Client: The target is monooxygenase ycnE from Legionella: MITVFATLTAKAGRESEVKEALLALVKPTRQESGCIEYHFYQGQDNPCEFVCFEKWESRAHLDQHRQANHLRACLAKIEIWLGKPVTMIISDKISA

The starting nanobody is: EVKLVESGGGLVQPGGSLRLSCAASGRLDGLLEMGWYRQTPGKQRDLVAGITPGGDAFYGDSVKGRFTISRDNTKNTVYLQMNSLKPEDTAVYYCAALIYYDDTQQYIFYWGQGTQVTVSS

The predicted pose of the binder on its target:
């Protein structure tokens, strides 16, 4: 089981466009093999900040997700509206 | 760093053909896709065609059956063969590469400078 936190930062004034594009990822991603959880969060104090919480059955399933057409299309669409590269942290839960 | 160099744009009559090429150099480990996007003034960039390192090609709806993307594995070069060109294909065509870098854990797009394609009588 693989836990991932992905961070996206919209340029000021582009947060609505980024939000819409990210929400369109949810249904196709949850239909991928090995997707256990896939949820987006928007910062309350900074609405330009977005975090995706993901759980995948294996590293191989995550690698397949990176090649999915819906992910690549979304990243291409939003690239001009992001202020930073999209980053990921593959994580272990350290609390019970 | 990745550098993309496009060539092959120009002026062509309706029904004509053009072939675009894009040579990629630099750090290409983690490459997920190379492809072509196009943009007309005042509009968003639209997918034209893309190809994975494994050779899987995909196309925008408006170009299916008329355009063909291919790659030369030995040169990190992709080609877009554009047949049966129409005035609505007039746009700036951008080469793009999407890479995931495992060491920085980032997705990065690289874009070429663009090449103009104009279809008119």

Consultant: All structures and outcomes here are computed predictions, untested by experiment.

Client: Numbering each chain sequentially, the first round makes Glu33→Arg in the binder's CDR1, with Asp102→Tyr and Phe109→Trp in CDR3. What happens?

Consultant: Predicted affinity is far lower, so the start remains the running best. Originally, Glu33 and Asp102 form salt bridges with the target's Arg72 and Arg59, while Phe109 rests on its helix at Leu75, Ala76 and Glu79. The variant cannot be placed reliably, so charge repulsion and crowding are only possible explanations.

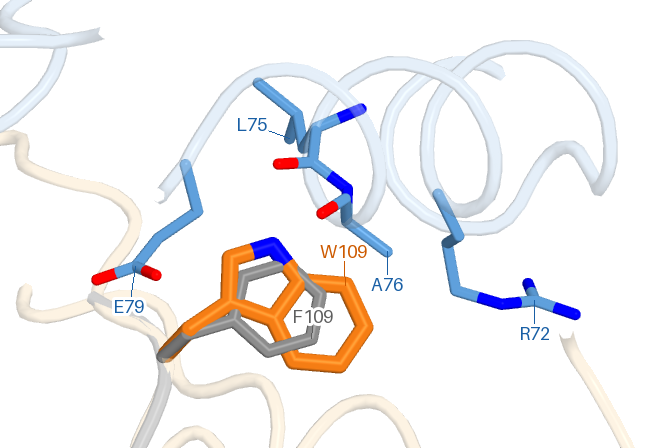
Phe109→Trp, overlaid on the earlier pose near target Arg72, Leu75, Ala76 and Glu79, with the old side chain gray, the new one orange and target residues blue. In every panel, a dashed line is a polar contact in that particular model; a bond that most other predictions lack is treated as absent in the text.

Client: What about Thr52→Ser in CDR2, with Tyr100→Phe and Tyr107→Phe in CDR3?

Consultant: This becomes the running best, with much higher predicted affinity. Ser52 sits more closely against target Arg72. Both rings keep their contacts with target Arg66 and Met88, and Phe107 still covers Leu75 and Val86, although position 100 gives up its hydrogen bond to Arg66. Elsewhere, the binder's Tyr37 and Leu47 gain contacts with target Ala76. Rings without hydroxyls may suit this largely nonpolar patch, but the mutations share the credit.

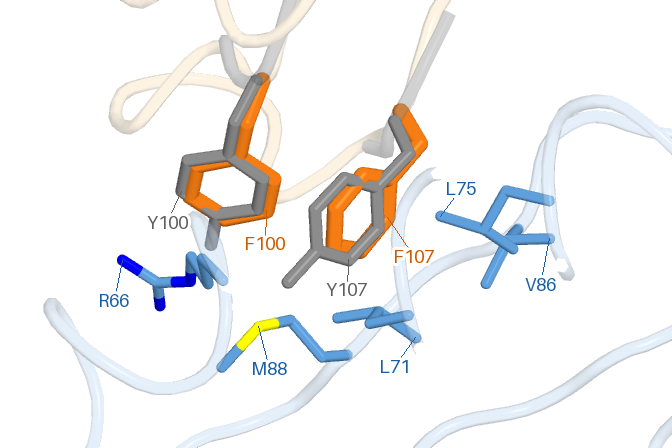
Tyr107→Phe and Tyr100→Phe beside target Arg66, Leu71, Leu75, Val86 and Met88.

Client: How do Phe100→Trp and Phe107→Leu fare?

Consultant: They leave predicted affinity far lower, and both phenylalanines stay. Trp100 reaches the same partners as before, while Leu107 keeps target Leu75 and Val86 but loses Arg66 and Met88. Leucine may be too small to span the patch, though the bulkier tryptophan could also contribute.

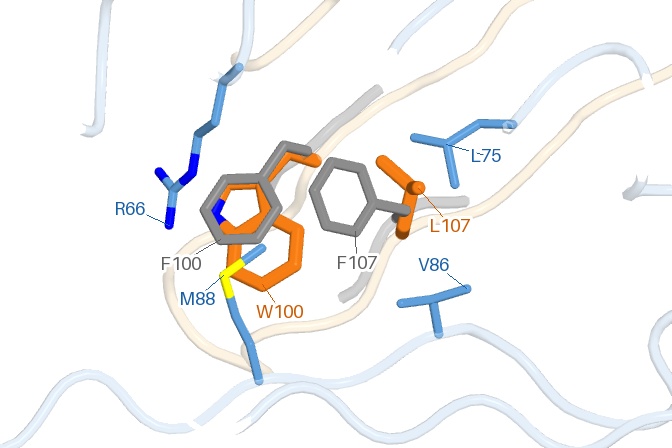
Phe107→Leu and Phe100→Trp with target Arg66, Leu75, Val86 and Met88.

Client: And Glu33→Met in CDR1?

Consultant: Predicted affinity is higher, and Met33 joins the running best. The glutamate's salt bridge disappears, and methionine only grazes target Arg72 and Ala76. However, Arg72 now forms a salt bridge with the binder's Asp56 and a hydrogen bond with its Ser52, while framework Gln44 bonds to target Arg14. The benefit may come from these rearranged partnerships more than from methionine's own contacts.

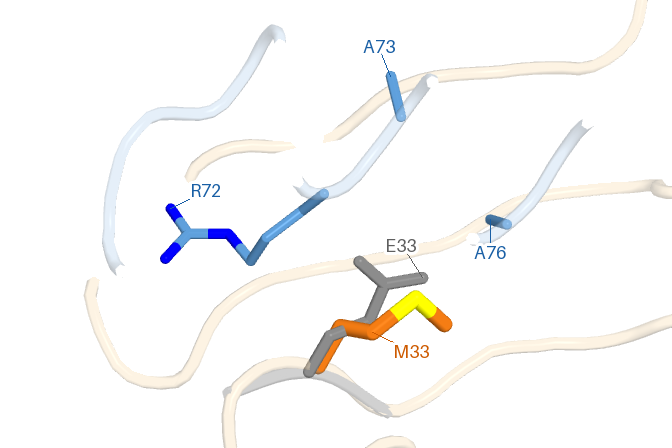
Glu33→Met near target Arg72, Ala73 and Ala76.

Client: What does Ile108→Leu do in CDR3?

Consultant: It leaves predicted affinity about level, so Ile108 stays. Either side chain lies against Pro85 in a target loop. The two have similar size and nonpolar character, and this contact seems indifferent to where they branch.

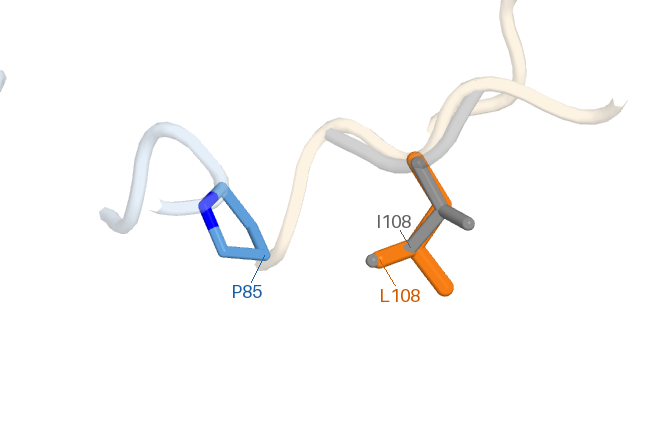
Ile108→Leu beside target Pro85.

Client: Suppose Leu32→His in CDR1 comes with Phe100→Ile and Phe109→His in CDR3?

Consultant: Then predicted affinity is much lower, and none is kept. In the running best, Leu32 meets target Arg72, Phe100 meets Arg66 and Met88, and Phe109 meets Leu75 and Glu79. Polar histidines and a smaller isoleucine may weaken this packing, but there is no dependable pose to show how.

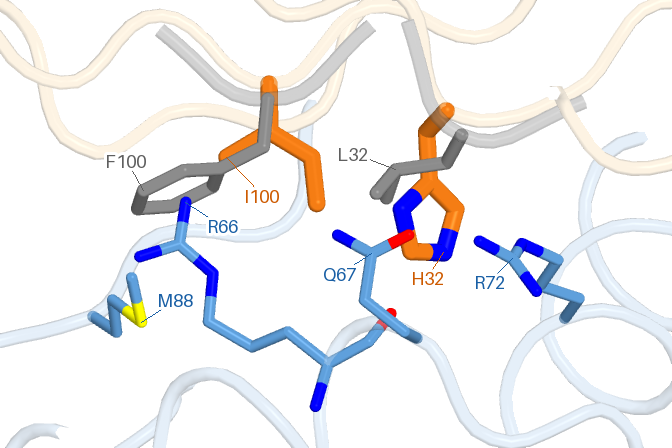
Leu32→His and Phe100→Ile with target Arg66, Gln67, Arg72 and Met88.

Client: What comes of Leu98→Val, Phe100→Met and Phe109→Gly, all in CDR3?

Consultant: Far lower predicted affinity, so the running best stands. Val98 falls short of target Leu75, and Met100 holds Met88 but loses Arg66. Gly109, with no side chain, loses target Leu75 and hardly reaches Glu79. Together these mutations appear to strip away much of the nonpolar cover over the target's helices.

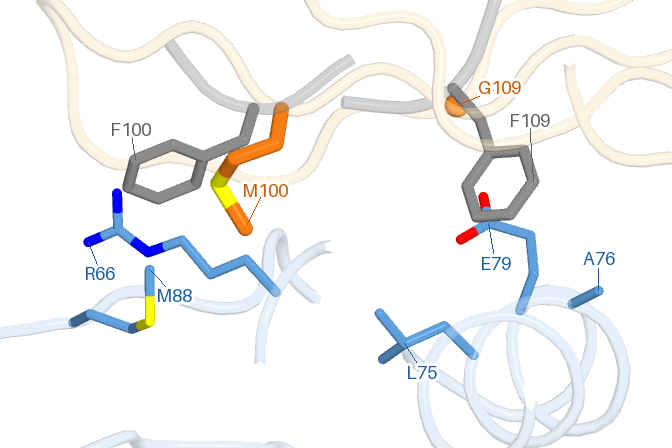
Phe100→Met and Phe109→Gly with target Arg66, Leu75, Ala76, Glu79 and Met88.

Client: How does Met33→Phe compare?

Consultant: Predicted affinity is essentially unchanged, and methionine stays. The ring settles against target Arg72 and Ala76, which methionine only brushes. Meanwhile, the binder's Ser52 loses its hydrogen bond to Arg72, and its Phe109 leaves target Leu75, so gains and losses may cancel.

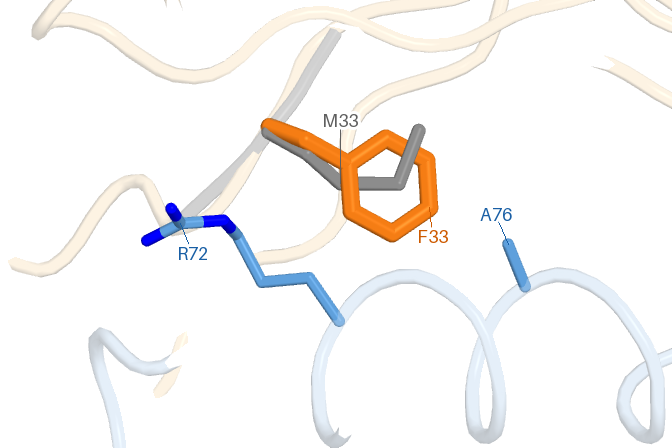
Met33→Phe beside target Arg72 and Ala76.

Client: And Ala57→Lys and Phe58→Pro in CDR2, together with Phe109→Thr?

Consultant: That combination has much lower predicted affinity and is dropped. Ala57's backbone hydrogen bond to target Asn69 goes, as does Phe58's packing against Arg72, Ala73 and Ala76. Thr109 adds a hydrogen bond to target Glu79 but loses Leu75. Proline removes a broad aromatic face and may also distort CDR2, although its effect is not isolated.

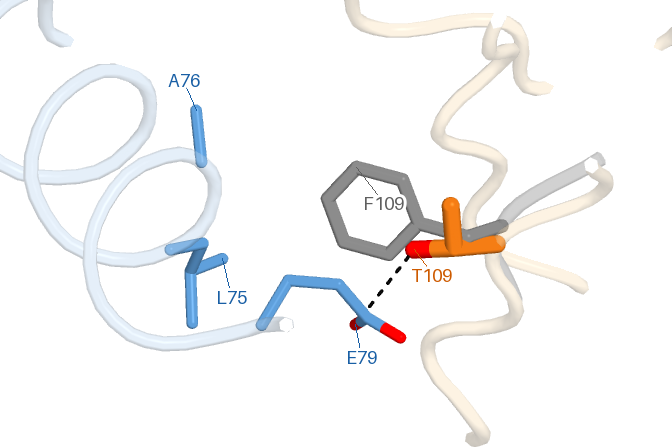
Phe109→Thr near target Leu75, Ala76 and Glu79.

Client: What about Ala57→Arg by itself?

Consultant: There is no appreciable change in predicted affinity, so Ala57 remains. Both residues hydrogen-bond to target Asn69 through their backbone, which probably explains why a long, charged side chain makes so little difference.

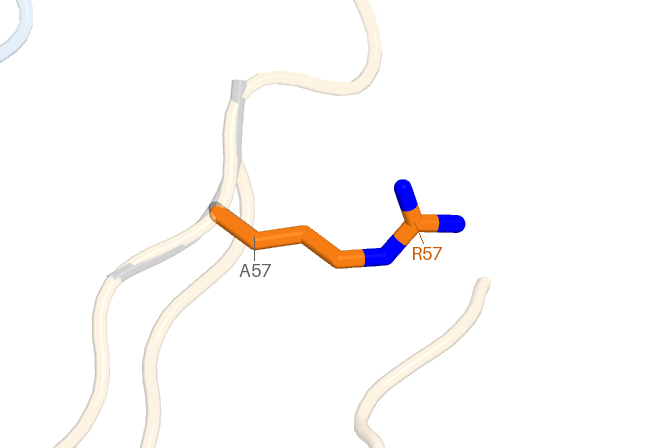
Ala57→Arg, with no target residue near enough to be drawn.

Client: How does the round with Leu98→Arg and Phe107→Gln go?

Consultant: Predicted affinity comes out far lower, and neither is carried forward. Leu98 and Phe107 both cover target Leu75, with the ring also reaching Arg66, Val86 and Met88. Burying charged or polar groups there is plausibly costly, but the variant's placement is too uncertain to describe new contacts.

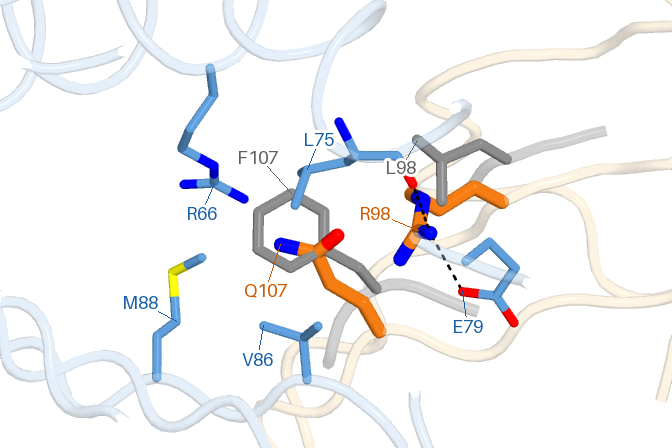
Phe107→Gln and Leu98→Arg with target Arg66, Leu75, Glu79, Val86 and Met88.

Client: What follows from Leu32→Phe in CDR1?

Consultant: About the same predicted affinity, so the running best keeps leucine. Phenylalanine retains the contacts with target Arg72 and adds Arg66, Leu71 and Leu75. Yet the binder's Ser52 and Asp56 lose their hydrogen bond and salt bridge to Arg72, which may offset the extra packing.

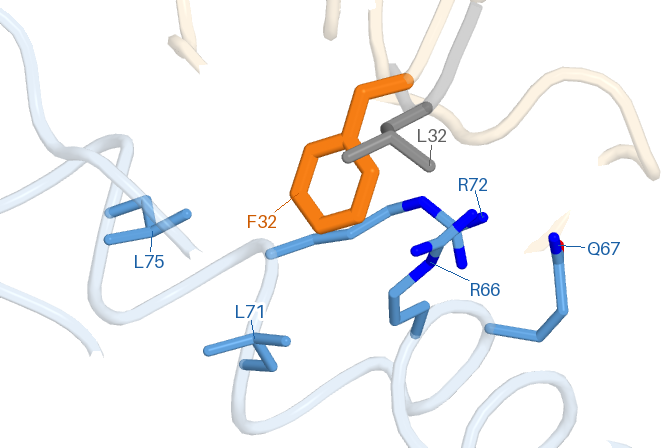
Leu32→Phe among target Arg66, Gln67, Leu71, Arg72 and Leu75.

Client: And Phe107→Met?

Consultant: Predicted affinity is lower, so Phe107 stays. Methionine preserves the backbone hydrogen bond with target Val86 and the packing against Leu75, Val86 and Met88, but misses Arg66. The binder's Leu32 and Phe109 also lose some packing. This single mutation suggests that the ring's flat shape matters beyond being nonpolar.

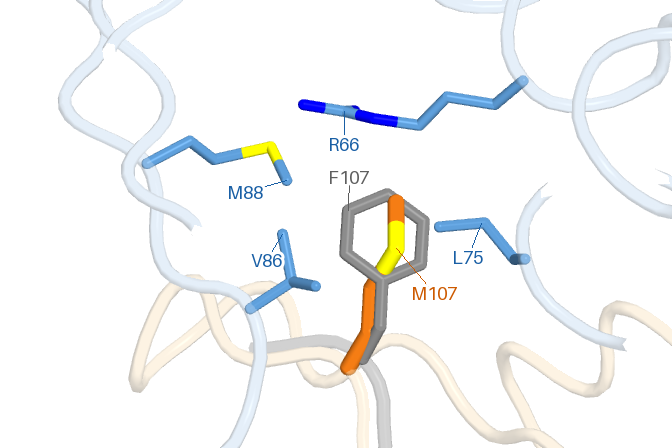
Phe107→Met with target Arg66, Leu75, Val86 and Met88.

Client: What happens with Asp56→Ser, Ala57→Lys and Phe58→Val in CDR2?

Consultant: They give lower predicted affinity and are set aside. Ser56 hydrogen-bonds to target Asn69 but cannot keep the salt bridge to Arg72, and Lys57 loses the backbone bond to Asn69. Val58 touches only target Ala73, where the ring also spans Arg72 and Ala76. Reduced coverage of this helix is a likely cause.

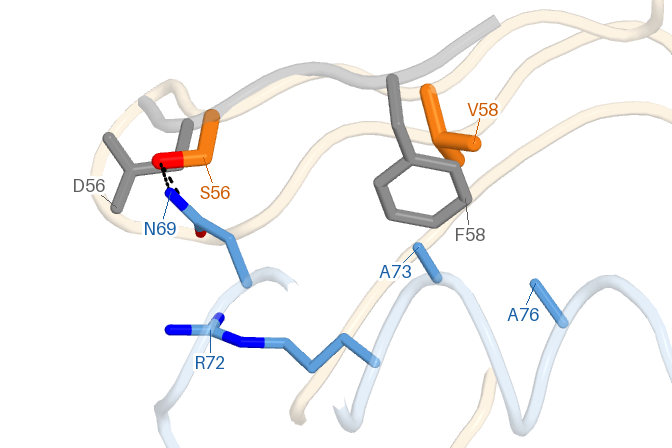
Phe58→Val and Asp56→Ser near target Asn69, Arg72, Ala73 and Ala76.

Client: How about Asp102→Leu and Gln105→Gly in CDR3?

Consultant: With higher predicted affinity, this pair enters the running best. Asp102 has no stable target partner by this stage, and leucine only skims target Arg59. Gly105 keeps the backbone hydrogen bond with target Met88 while losing glutamine's packing there, and the binder's Phe109 slips off target Leu75. These contacts do not explain the gain, and neither mutation can be credited alone.

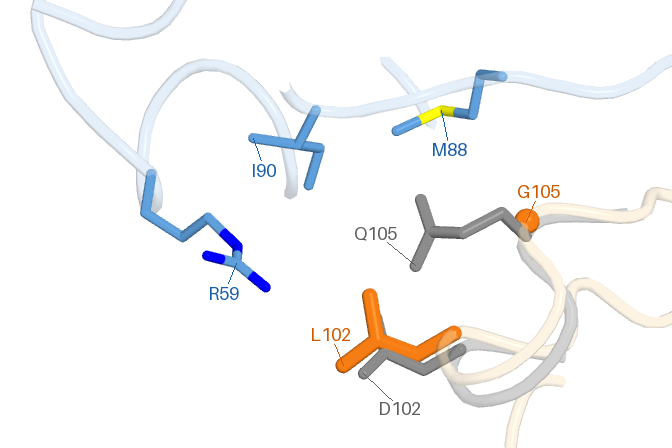
Gln105→Gly and Asp102→Leu with target Arg59, Met88 and Ile90.

Client: What is the effect of Phe100→Ser?

Consultant: Affinity is predicted to be lower, and the ring is retained. Serine makes a hydrogen bond to target Arg66 but gives up the packing against Arg66 and Met88. An arginine offers a nonpolar stem and a flat face as well as a charge, and covering that surface seems worth more here than the hydrogen bond.

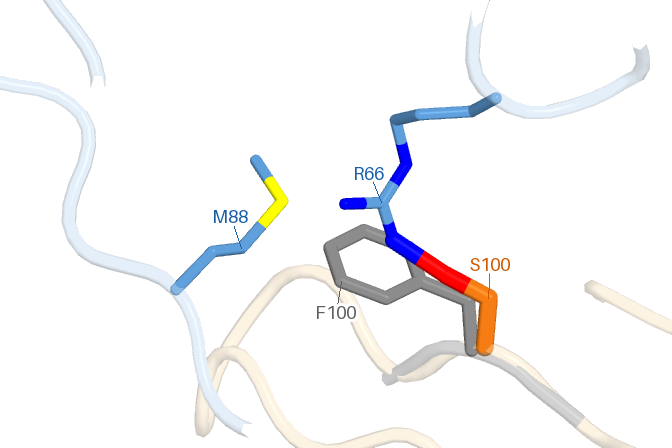
Phe100→Ser beside target Arg66 and Met88.

Client: And Asp56→Ser on its own?

Consultant: Predicted affinity holds roughly steady, and Asp56 stays. In this running best the aspartate no longer bridges to target Arg72 and simply rests against Asn69, as serine does. Its charge therefore appears dispensable in this setting.

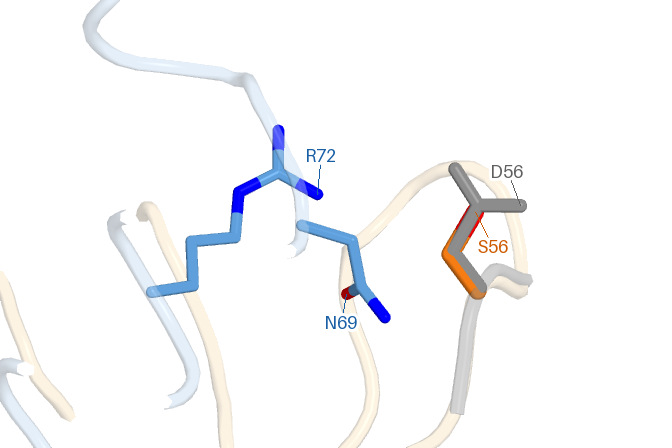
Asp56→Ser near target Asn69 and Arg72.

Client: What do Phe58→His, Phe107→Leu and Phe109→Leu do together?

Consultant: They make predicted affinity much lower, leaving the running best as it is. Phe58 normally lies along the target helix from Arg72 to Ala76, Phe107 spans helix and strand, and Phe109 touches target Glu79. Changing all these rings may spoil the fit, though no trustworthy pose emerges to confirm it.

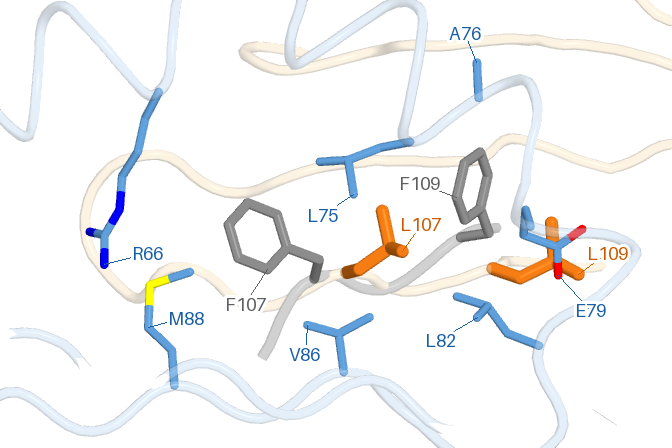
Phe107→Leu and Phe109→Leu with target residues including Arg66, Leu75, Glu79, Val86 and Met88.

Client: And Ser52→Asn, Asp56→Asn and Phe107→Asn?

Consultant: Predicted affinity is far lower, so these are discarded. Asn52 and Asn56 maintain the contacts with target Arg72 and Asn69. Asn107 still touches target Val86 and bonds to its backbone, but loses Arg66, Leu75 and Met88. That points to the missing ring as the likeliest cause, without ruling out the other mutations.

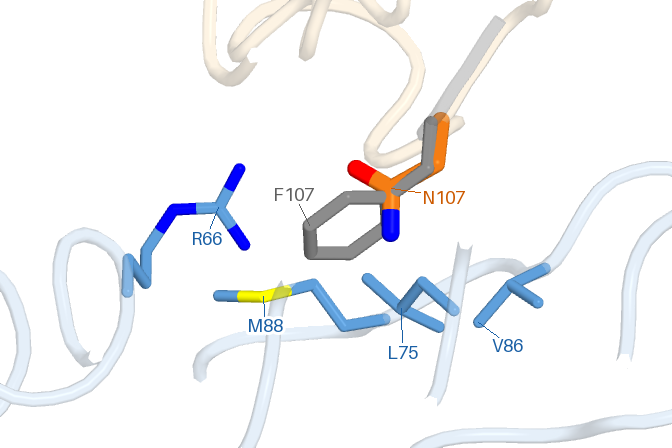
Phe107→Asn with target Arg66, Leu75, Val86 and Met88.

Client: Which design is best overall?

Consultant: The one carrying Glu33→Met, Thr52→Ser, Tyr100→Phe, Asp102→Leu, Gln105→Gly and Tyr107→Phe. Its predicted affinity is far higher than the start's, and its interface is modelled with confidence. Its sequence is: EVKLVESGGGLVQPGGSLRLSCAASGRLDGLLMMGWYRQTPGKQRDLVAGISPGGDAFYGDSVKGRFTISRDNTKNTVYLQMNSLKPEDTAVYYCAALIFYLDTGQFIFYWGQGTQVTVSS

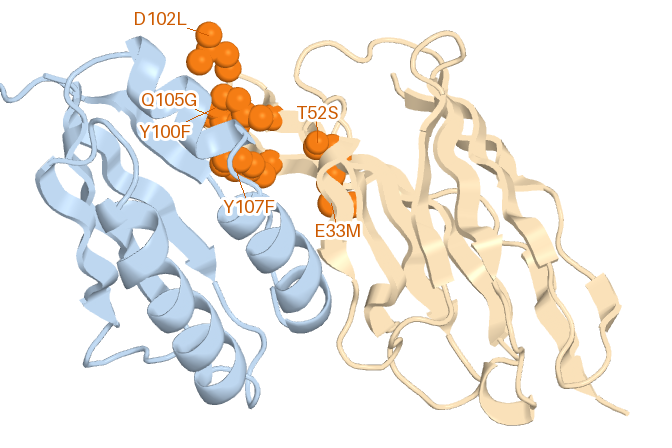
The whole final complex, with the target pale blue, the binder pale orange and side chains that differ from the start as orange spheres.

Client: So what does this target want from a binder?

Consultant: The predictions favor phenylalanine at binder positions 100 and 107, together covering target Arg66, Leu75, Val86 and Met88. Single mutations support both rings. Beside them, the backbones of binder residues 105 and 107 hydrogen-bond to target Met88 and Val86. Along the target helix from Arg72 to Glu79, the predictions favor keeping the binder's Phe58, Leu98 and Phe109, although that evidence comes only from combined mutations. Framework Tyr37, Gln44, Leu47 and Trp111 extend the interface around target Ala76, Glu79 and Ile80.

Binder position 33 does best with a nonpolar side chain, either methionine or phenylalanine, while positions 32, 56, 57 and 108 tolerate the single mutations tried. The changes to avoid are shrinking the central nonpolar side chains or making them polar or charged, even when the replacement offers a new hydrogen bond.